# A nanobody against 6-phosphogluconate dehydrogenase

An aspartate sits just past the end of a strand, beside a glycine-rich loop, in the NAD(+)-dependent 6-phosphogluconate dehydrogenase (gndA) of Haloferax volcanii. The surface around it is the target for a ranked series of variants of a 127-residue nanobody. All structures and binding effects described here are computed predictions, not measurements.

Target sequence: MQLGVIGLGRMGRIVVDRVLDAGHEVVAFDLSAEAVAAAADAGAEPADSVADLVDRLGDDKRIWLMVPAGDAVDATLDDLDPHLDGDDVVVDGGNSHFEESVRRAEACSAAYLDCGTSGGPAGAELGFSLMVGGPQWAYDELTPVFDAVATGPDGHGHMGDSGSGHYVKMVHNGVEYALMQAYGEGFELLAEGRYDLDLESVAKTWNNGAVIRSWLLELCEEAFREEGSDLGDVDDHVAGGSTGTWTVQEALEQEVPVPLIYQSLAERFGSRADDRFSRRLANRLRYGFGRHEVARKDD

Starting nanobody: QVQLVETGGGLVQPGGSLRLSCTASGFTFSKYAMNWVRQAPGKGLEWLSEISFVGSSTFYADSVKGRFTISRDNAKNTLYLQMNSLQPDDTAVYFCARLTFKENPYEGYRTMTFDVWGQGTQVTVSS

Predicted structure:
């Protein structure tokens, strides 16, 4: 089939390359001229604009968006919408909040699929895990594309109504935060514990038959291989957290307790502070009267 | 050196018009999407408009849609902002900015950011 792809960052290029490798045709556009040229070198048909991309597509347009979350999605849809009707399908493969995806699905002239995409740059070789929300018929229509982009037939699924794809992906990222924290704590205990351990070997052994095996654990093994068991000079500042924040906000709104996910997010926030007011106050409270007396008694 | 220089600001009465220019040097202008951003006194930055590298796709913030028109002349390495129906709350320093992307190395998603900015030009709308 013929697929339009708008947004040609690393993830969008993976979509283009995998769809082309499966024998489909791609019309590609990006705000970077260099990105468009690179996609063309890979075999895509280049477009000069959103309107040009639409003109190059046949009837019943199928368009995959891999643009930055936020205003860029709305701007792209504003450009697309005059050219779309109810027989067309738009897939939002980006990282939008699920409520924005519900709003966009309601406003879009085409059928709108919100597609949570997991796997990052490794998706080039491995394919992605795709969590898709929106109309069943539109999901079914795009199965050949999802088969090409996903790790295999089981690497994609229809989650439910509009917004459910980005919702499930959001929760996945919340679970990921908790797992990363748990692995981090476990390996820290091993590193600072009573034995002198090769943590690369521990991670490898665990990932070959233990019940806690995972892709995250493969990444732990790789990290210890590359940085050593002491993690070299890797910093303890942990960036990010937007989807973890969304997960906690949703859990609070629905009154579903997610204490492990919440605590993992809090640990990320705490990692960014060198001088914690709460600790300074706690220290002052411990020495409120005693510190003054201890300082005077040091004669 | 990579540089953007805005001109065309000034004092204008409410309901008036101005045309801002932004001249680029030190890079291949026609390979980059370009933007206008403003900062009102005591306020943060407000994104206004963006234009694709060939000039065929334009985008506007709701606050200026219908009043402002972005355009470019790639042969002259110049970006333009035509501002009509100006009101006192349009008073700000207006910047042009070059679009680039910052990629998340772990998740692979990218965000839009501006890596080159002009010095800005003052627009004042007052009786």
């Amino acid at each position: 089939m013929q697929l339009g792809v708008i947004g040609l960052g690393r993830m969008g290029r993976i979509v283009v390359d995998r769809v082309l490798d499966a024998g489909h045709e791609v019309v590609a556009f990006d705000l970077s001229a260099e990105a468009v040229a690179a996609a063309a070198d890979a075999g895509a048909e280049p477009a000069d604009s959103v309107a040009d991309l639409v003109d190059r597509l046949g009837d019943d347009k199928r368009i995959w968006l891999m643009v930055p979350a936020g205003d860029a999605v709305d701007a792209t849809l504003d450009d697309l919408d005059p050219h779309l009707d109810g027989d067309d399908v738009v897939v939002d493969g980006g990282n939008s909040h699920f409520e924005e995806s519900v709003r966009r699905a309601e406003a879009c002239s085409a059928a709108y699929l919100d597609c949570g995409t997991s796997g990052g740059p490794a998706g080039a070789e491995l394919g992605f895990s795709l969590m898709v929300g929106g109309p069943q018929w539109a999901y079914d229509e795009l199965t050949p594309v999802f088969d090409a982009v996903a790790t295999g037939p089981d690497g994609h699924g229809h989650m439910g109504d509009s917004g459910s794809g980005h919702y499930v992906k959001m929760v996945h990222n919340g679970v990921e935060y908790a797992l990363m924290q748990a692995y981090g704590e476990g390996f820290e205990l091993l590193a600072e514990g009573r034995y002198d351990l090769d943590l690369e070997s521990v991670a490898k052994t665990w990932n070959n038959g233990a019940v806690i095996r995972s892709w995250l654990l493969e990444l732990c093994e790789e990290a210890f291989r590359e940085e050593g068991s002491d993690l070299g000079d890797v910093d303890d500042h942990v960036a990010g957290g937007s989807t973890g924040t969304w997960t906690v906000q949703e859990a609070l709104e629905q009154e579903v307790p997610v204490p492990l996910i919440y605590q993992s997010l809090a640990e990320r926030f705490g990692s960014r502070a060198d001088d914690r007011f709460s600790r300074r106050l706690a220290n002052r409270l411990r020495y409120g009267f005693g510190r003054h007396e201890v300082a005077r008694k040091d004669d | 050196q990579v540089q953007l220089v805005e001109t065309g600001g000034g004092l204008v009465q409410p309901g008036g018009s101005l045309r801002l220019s932004c001249t680029a040097s030190g890079f291949t202008f026609s390979k980059y999407a370009m933007n206008w951003v403003r900062q009102a006194p005591g306020k943060g930055l407000e994104w206004l408009s963006e234009i694709s590298f060939v000039g065929s796709s334009t985008f506007y913030a709701d606050s200026v849609k219908g009043r402002f028109t972005i355009s470019r002349d790639n042969a002259k390495n110049t970006l333009y902002l035509q501002m009509n129906s100006l009101q006192p709350d349009d008073t700000a320093v207006y910047f042009c900015a070059r679009l680039t992307f910052k990629e998340n190395p772990y998740e692979g998603y990218r965000t839009m950011t501006f890596d080159v900015w002009g010095q800005g030009t003052q627009v004042t709308v007052s009786s």

Numbering runs sequentially along each chain and follows no antibody scheme. In the starting model, the nanobody's CDR1 and CDR2 loops cover target Leu31 to Ala33, with CDR2 extending to target Asp48 and Asp79. CDR3 meets target Arg10, Asp30, Pro68 and their surroundings. Each design is made from the parent sequence, meaning the best one so far, and is compared with it.

## CDR3 from target Asp30 to Pro121

The first design carries R110Q. Binder Arg110 rests against target Gly9 and forms a salt bridge with target Asp30. The mutation brings a large predicted loss in binding, and the nanobody can no longer be placed reliably. Glutamine is shorter than arginine and neutral, so the missing charge pair is the likely cause.

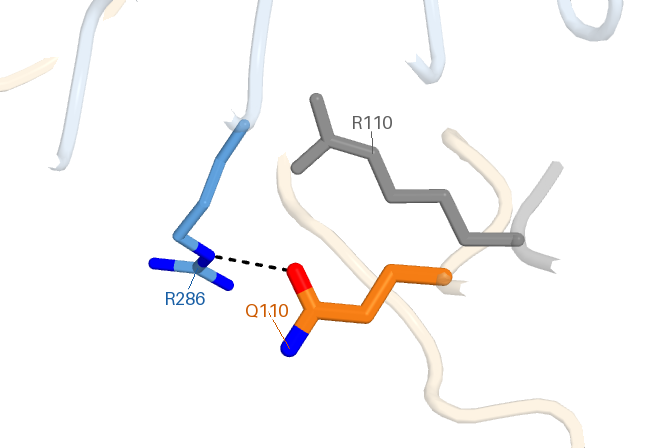
R110Q near target Arg286, with the old binder laid onto the new pose, the old side chain in gray, the new one in orange and the target in blue. Only one of the repeated predictions is pictured each time, with dashes for its possible hydrogen bonds; a bond that most other predictions lack is treated as absent in the text.

E107D shortens binder Glu107, which only grazes target Met11, Asn95, Gly120 and Pro121. The result is a predicted gain, and this design becomes the parent sequence. Aspartate keeps the same faint contacts, but its neighbours adjust. Binder Tyr109 now lies against target Met66 and moves its hydrogen bond from the backbone of target Thr117 to that of Gly93. Binder Glu103 trades a hydrogen bond to the backbone of target Arg10 for packing against that residue. The shorter acid may let the loop settle more snugly.

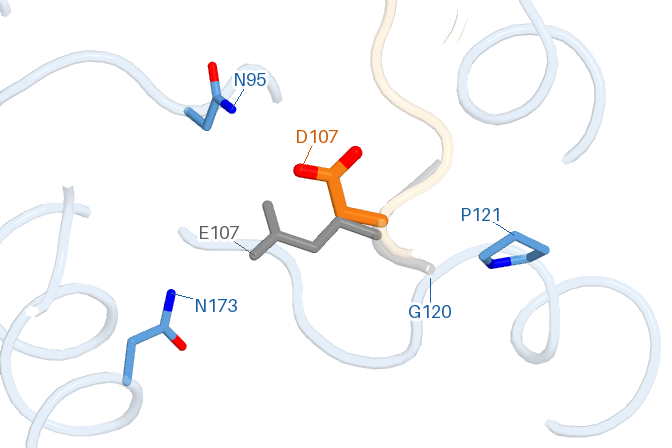
E107D with target Asn95, Gly120, Pro121 and Asn173.

## The target loops bearing Asp48, Pro121 and Pro68

In CDR2, V54R replaces a valine that leans on target Asp48. Predicted binding is essentially unchanged, and the parent sequence stays. Arginine keeps the packing and adds a salt bridge to Asp48, while binder Ser56 gains a hydrogen bond to that residue's backbone. The cost of desolvating and ordering a long, charged side chain may cancel these additions.

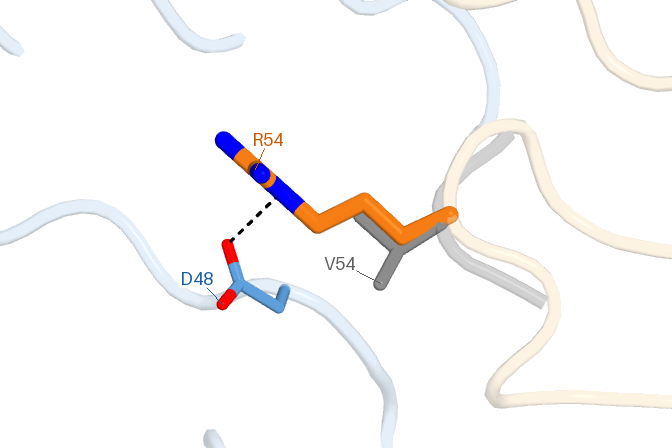
V54R beside target Asp48.

D107V puts a branched hydrocarbon in place of binder Asp107, which brushes target Met11, Asn95, Gly120 and Pro121. A large predicted loss follows, with no dependable model of the complex. Such light contacts do not explain it. Since both acids are tolerated, the loop may need charge or polarity here, or a backbone shape that valine disfavors.

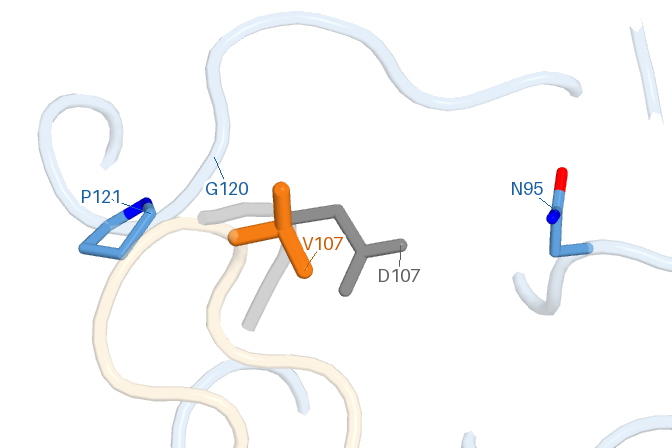
D107V with target Asn95, Gly120 and Pro121.

Binder Phe101 lies against target Pro68, and F101V exchanges its ring for a smaller aliphatic group. The predicted loss is large, and the binding position becomes uncertain. Aromatic rings pair well with proline, and valine probably lacks the reach to fill the same space.

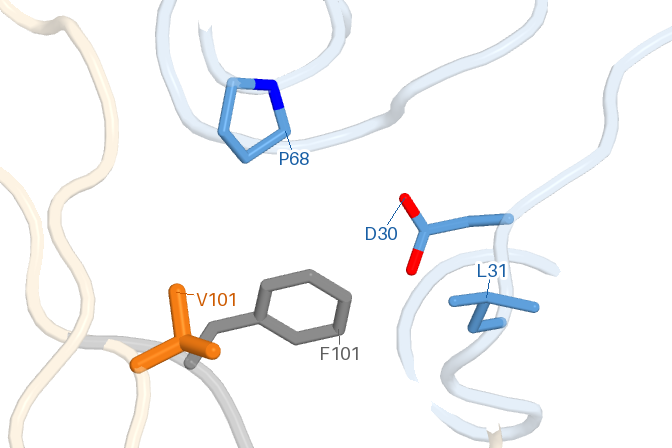
F101V with target Asp30, Leu31 and Pro68.

## Target Asp48 and the edge at Arg10 and Met11

V54N substitutes an amide for the binder valine that touches target Asp48. Predicted binding stays about level, so valine remains. Asn54 and binder Ser56 both hydrogen-bond to the Asp48 backbone. However, CDR1 gives up its packing against target Leu31 and Ala33, and binder Ser57 loses its hydrogen bond to target Asp79. These changes plausibly offset each other.

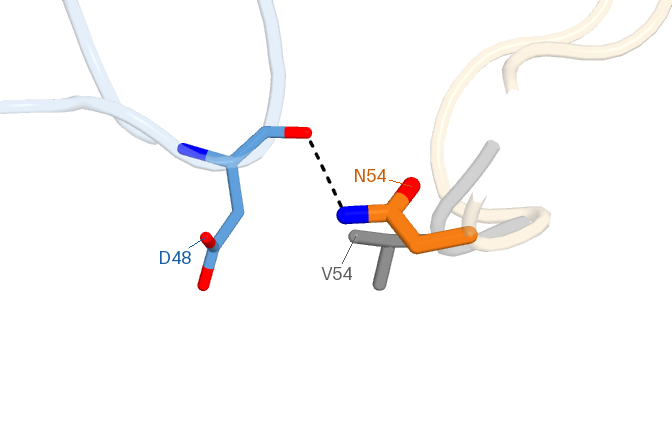
V54N beside target Asp48.

G108S adds a small side chain at binder Gly108, a residue in glancing contact with target Arg10, Met11 and Pro121. This design suffers a large predicted loss and yields no trustworthy arrangement of the two proteins. Glycine may be needed because space is tight, or because the loop uses backbone angles that other residues resist.

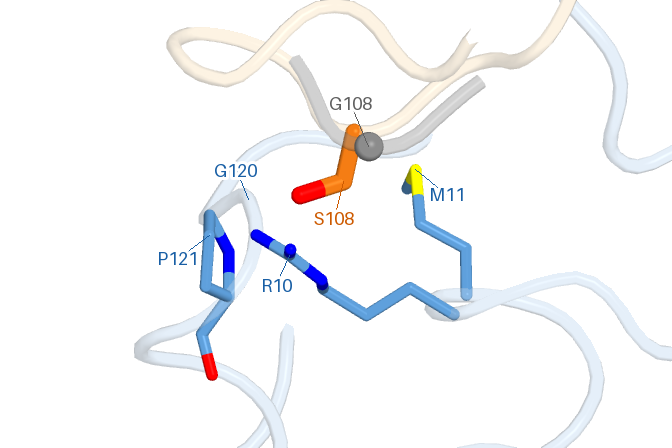
G108S with target Arg10, Met11, Gly120 and Pro121.

V54S places a hydroxyl where binder Val54 meets target Asp48. A slight predicted gain makes this design the parent sequence. Serine both packs against Asp48 and hydrogen-bonds to its backbone, without the losses elsewhere seen with asparagine. A compact group may make a polar contact more cheaply than arginine does, although the margin is small.

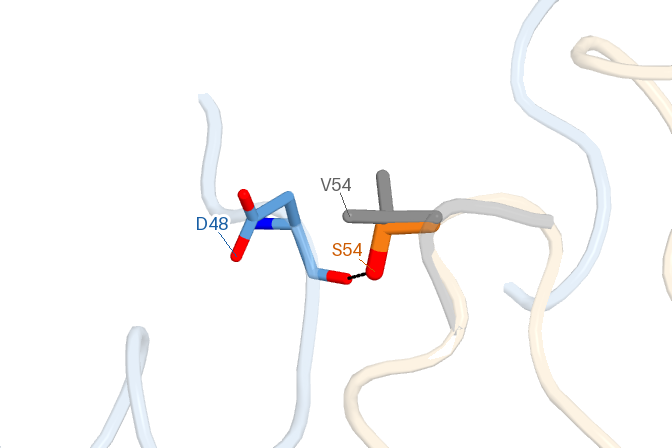
V54S beside target Asp48.

With G108Q, a long amide replaces the binder glycine that skims target Arg10, Met11 and Pro121. The outcome is a large predicted loss, leaving no reliable contacts to inspect. Serine and glutamine differ in size yet fare alike, which suggests that this position has little tolerance for a side chain.

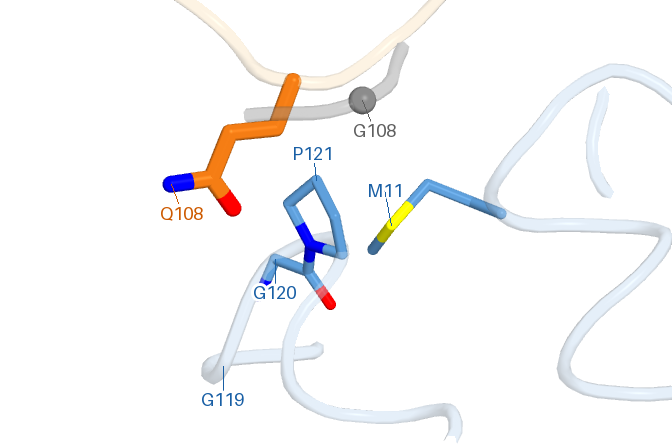
G108Q with target Met11, Gly119, Gly120 and Pro121.

## Between target Asp30 and Pro68

R110Y sets an aromatic ring where binder Arg110 contacts target Gly9 and pairs with Asp30. It produces a large predicted loss, and the nanobody's placement is doubtful. Neither tyrosine's bulk nor glutamine's amide stands in for arginine, pointing to a need for its positive charge and perhaps its shape.

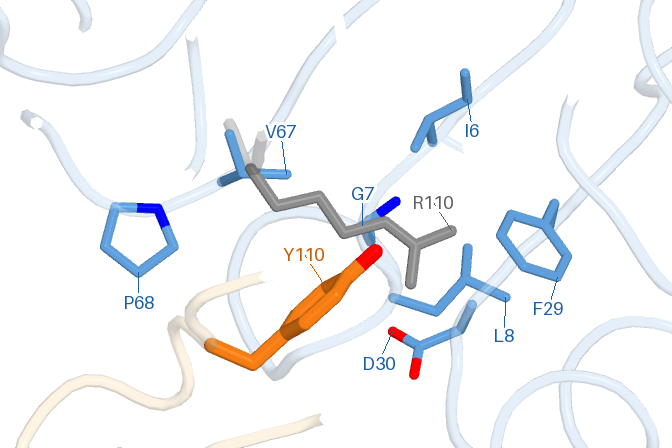
R110Y, with the old binder laid onto the new pose, among target residues including Gly7, Leu8, Phe29, Asp30 and Pro68.

F101H alters binder Phe101, which in the current parent sequence only lightly touches target Asp30, Leu31 and Pro68. Histidine gives a large predicted loss and no credible bound model. The sparse contacts cannot account for this. Taken with the valine result, it suggests that a large nonpolar ring supports the shape of CDR3.

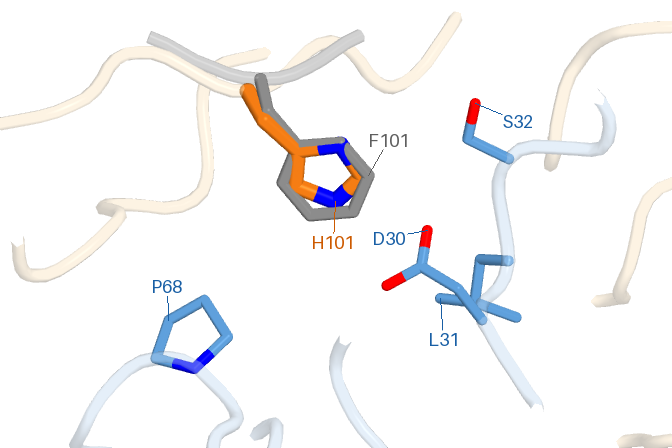
F101H with target Asp30, Leu31, Ser32 and Pro68.

## The rim and the surface around target Leu31

S56G removes the side chain of binder Ser56, which lies just within reach of target Asp48 and Ser49. There is a predicted gain, and Gly56 passes into the parent sequence. The glycine retains only a faint touch on Ser49, so no new contact explains the result. Extra backbone freedom may ease the CDR2 turn.

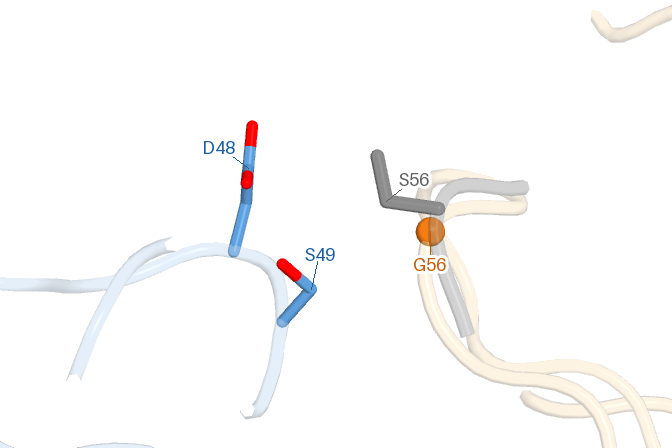
S56G with target Asp48 and Ser49.

Binder Thr111 makes marginal contact with target Pro68, and T111I makes it larger and more hydrophobic. The predicted effect is neutral, so threonine is kept. Isoleucine engages Pro68 no more closely, and binder Glu103 loses its salt bridge to target Arg10. The added hydrocarbon seems to find little to cover.

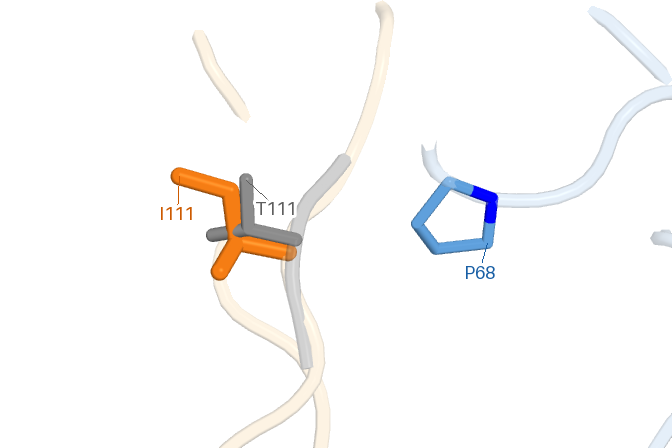
T111I beside target Pro68.

E50L, F53W and F59Y change CDR2 together. In the parent sequence, binder Glu50 scarcely reaches target Leu31. Binder Phe53 lies against target Phe29, Leu31, Ser32, Ala33, Val36 and Asp48, and binder Phe59 against target Ala75 and Asp79. The combination delivers a predicted gain, and all three mutations are carried forward.

Leu50 now packs against target Leu31. Trp53 keeps the old ring's contacts apart from Phe29 and hydrogen-bonds to the backbone of target Asp30. Tyr59 preserves its packing and adds a hydrogen bond to target Asp79, while binder Tyr106 gains one to target Glu176. A nonpolar partner should suit Leu31, and rings bearing hydrogen-bond donors should suit the nearby oxygen atoms, but no single mutation can be given the credit.

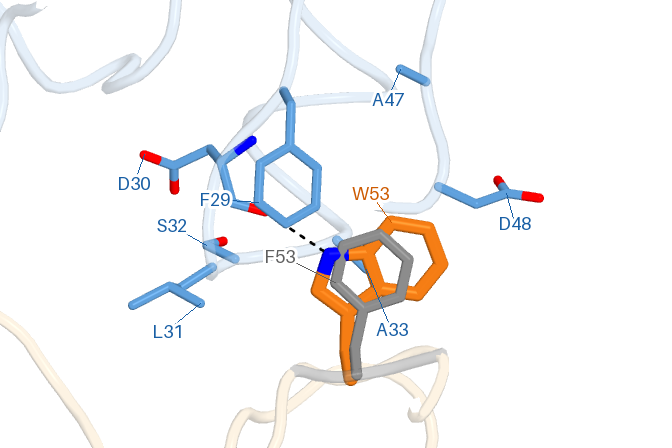
F53W with target Phe29, Asp30, Leu31, Ser32, Ala33, Ala47 and Asp48.

## The interface as a whole

This last design is the best of the series. It carries E50L, F53W, V54S, S56G, F59Y and E107D, shows a large predicted gain over the start, and has a confidently modelled interface.

Final nanobody: QVQLVETGGGLVQPGGSLRLSCTASGFTFSKYAMNWVRQAPGKGLEWLSLISWSGGSTYYADSVKGRFTISRDNAKNTLYLQMNSLQPDDTAVYFCARLTFKENPYDGYRTMTFDVWGQGTQVTVSS

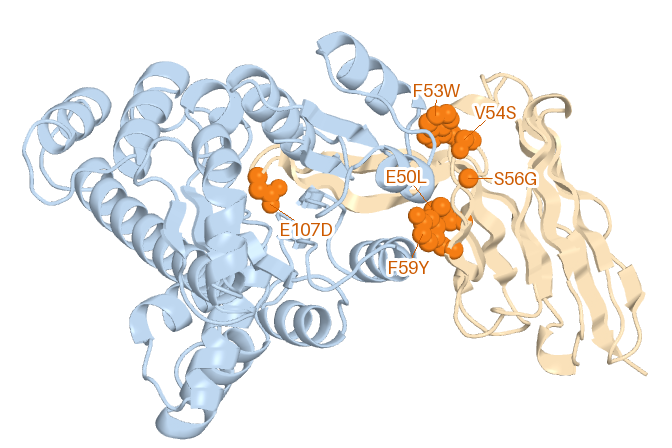
The whole final complex, with the target in pale blue, the binder in pale orange and the side chains that differ from the start as orange spheres.

In CDR3, the predictions favor arginine at 110 opposite target Asp30, phenylalanine at 101, glycine at 108 and an acid at 107, preferably aspartate. Binder Tyr109 against target Met11, Met66, Gly94 and Asn95, and binder Glu103 against target Arg10, also belong to the modelled interface, though neither is varied.

In CDR2, they favor small residues near target Asp48 and Ser49: glycine at 56 and, narrowly, serine at 54. As a group, they also favor leucine at 50 against target Leu31, tryptophan at 53 along target Asp30 to Val36, and tyrosine at 59 facing target Asp79.

Larger polar residues at binder position 54 and isoleucine at 111 offer no predicted advantage. The changes to avoid, by these predictions, are a neutral residue at 110, a smaller or more polar one at 101, valine at 107 and a side chain at 108. The last three positions hardly touch the target, yet they appear as demanding as the one that forms the salt bridge with Asp30.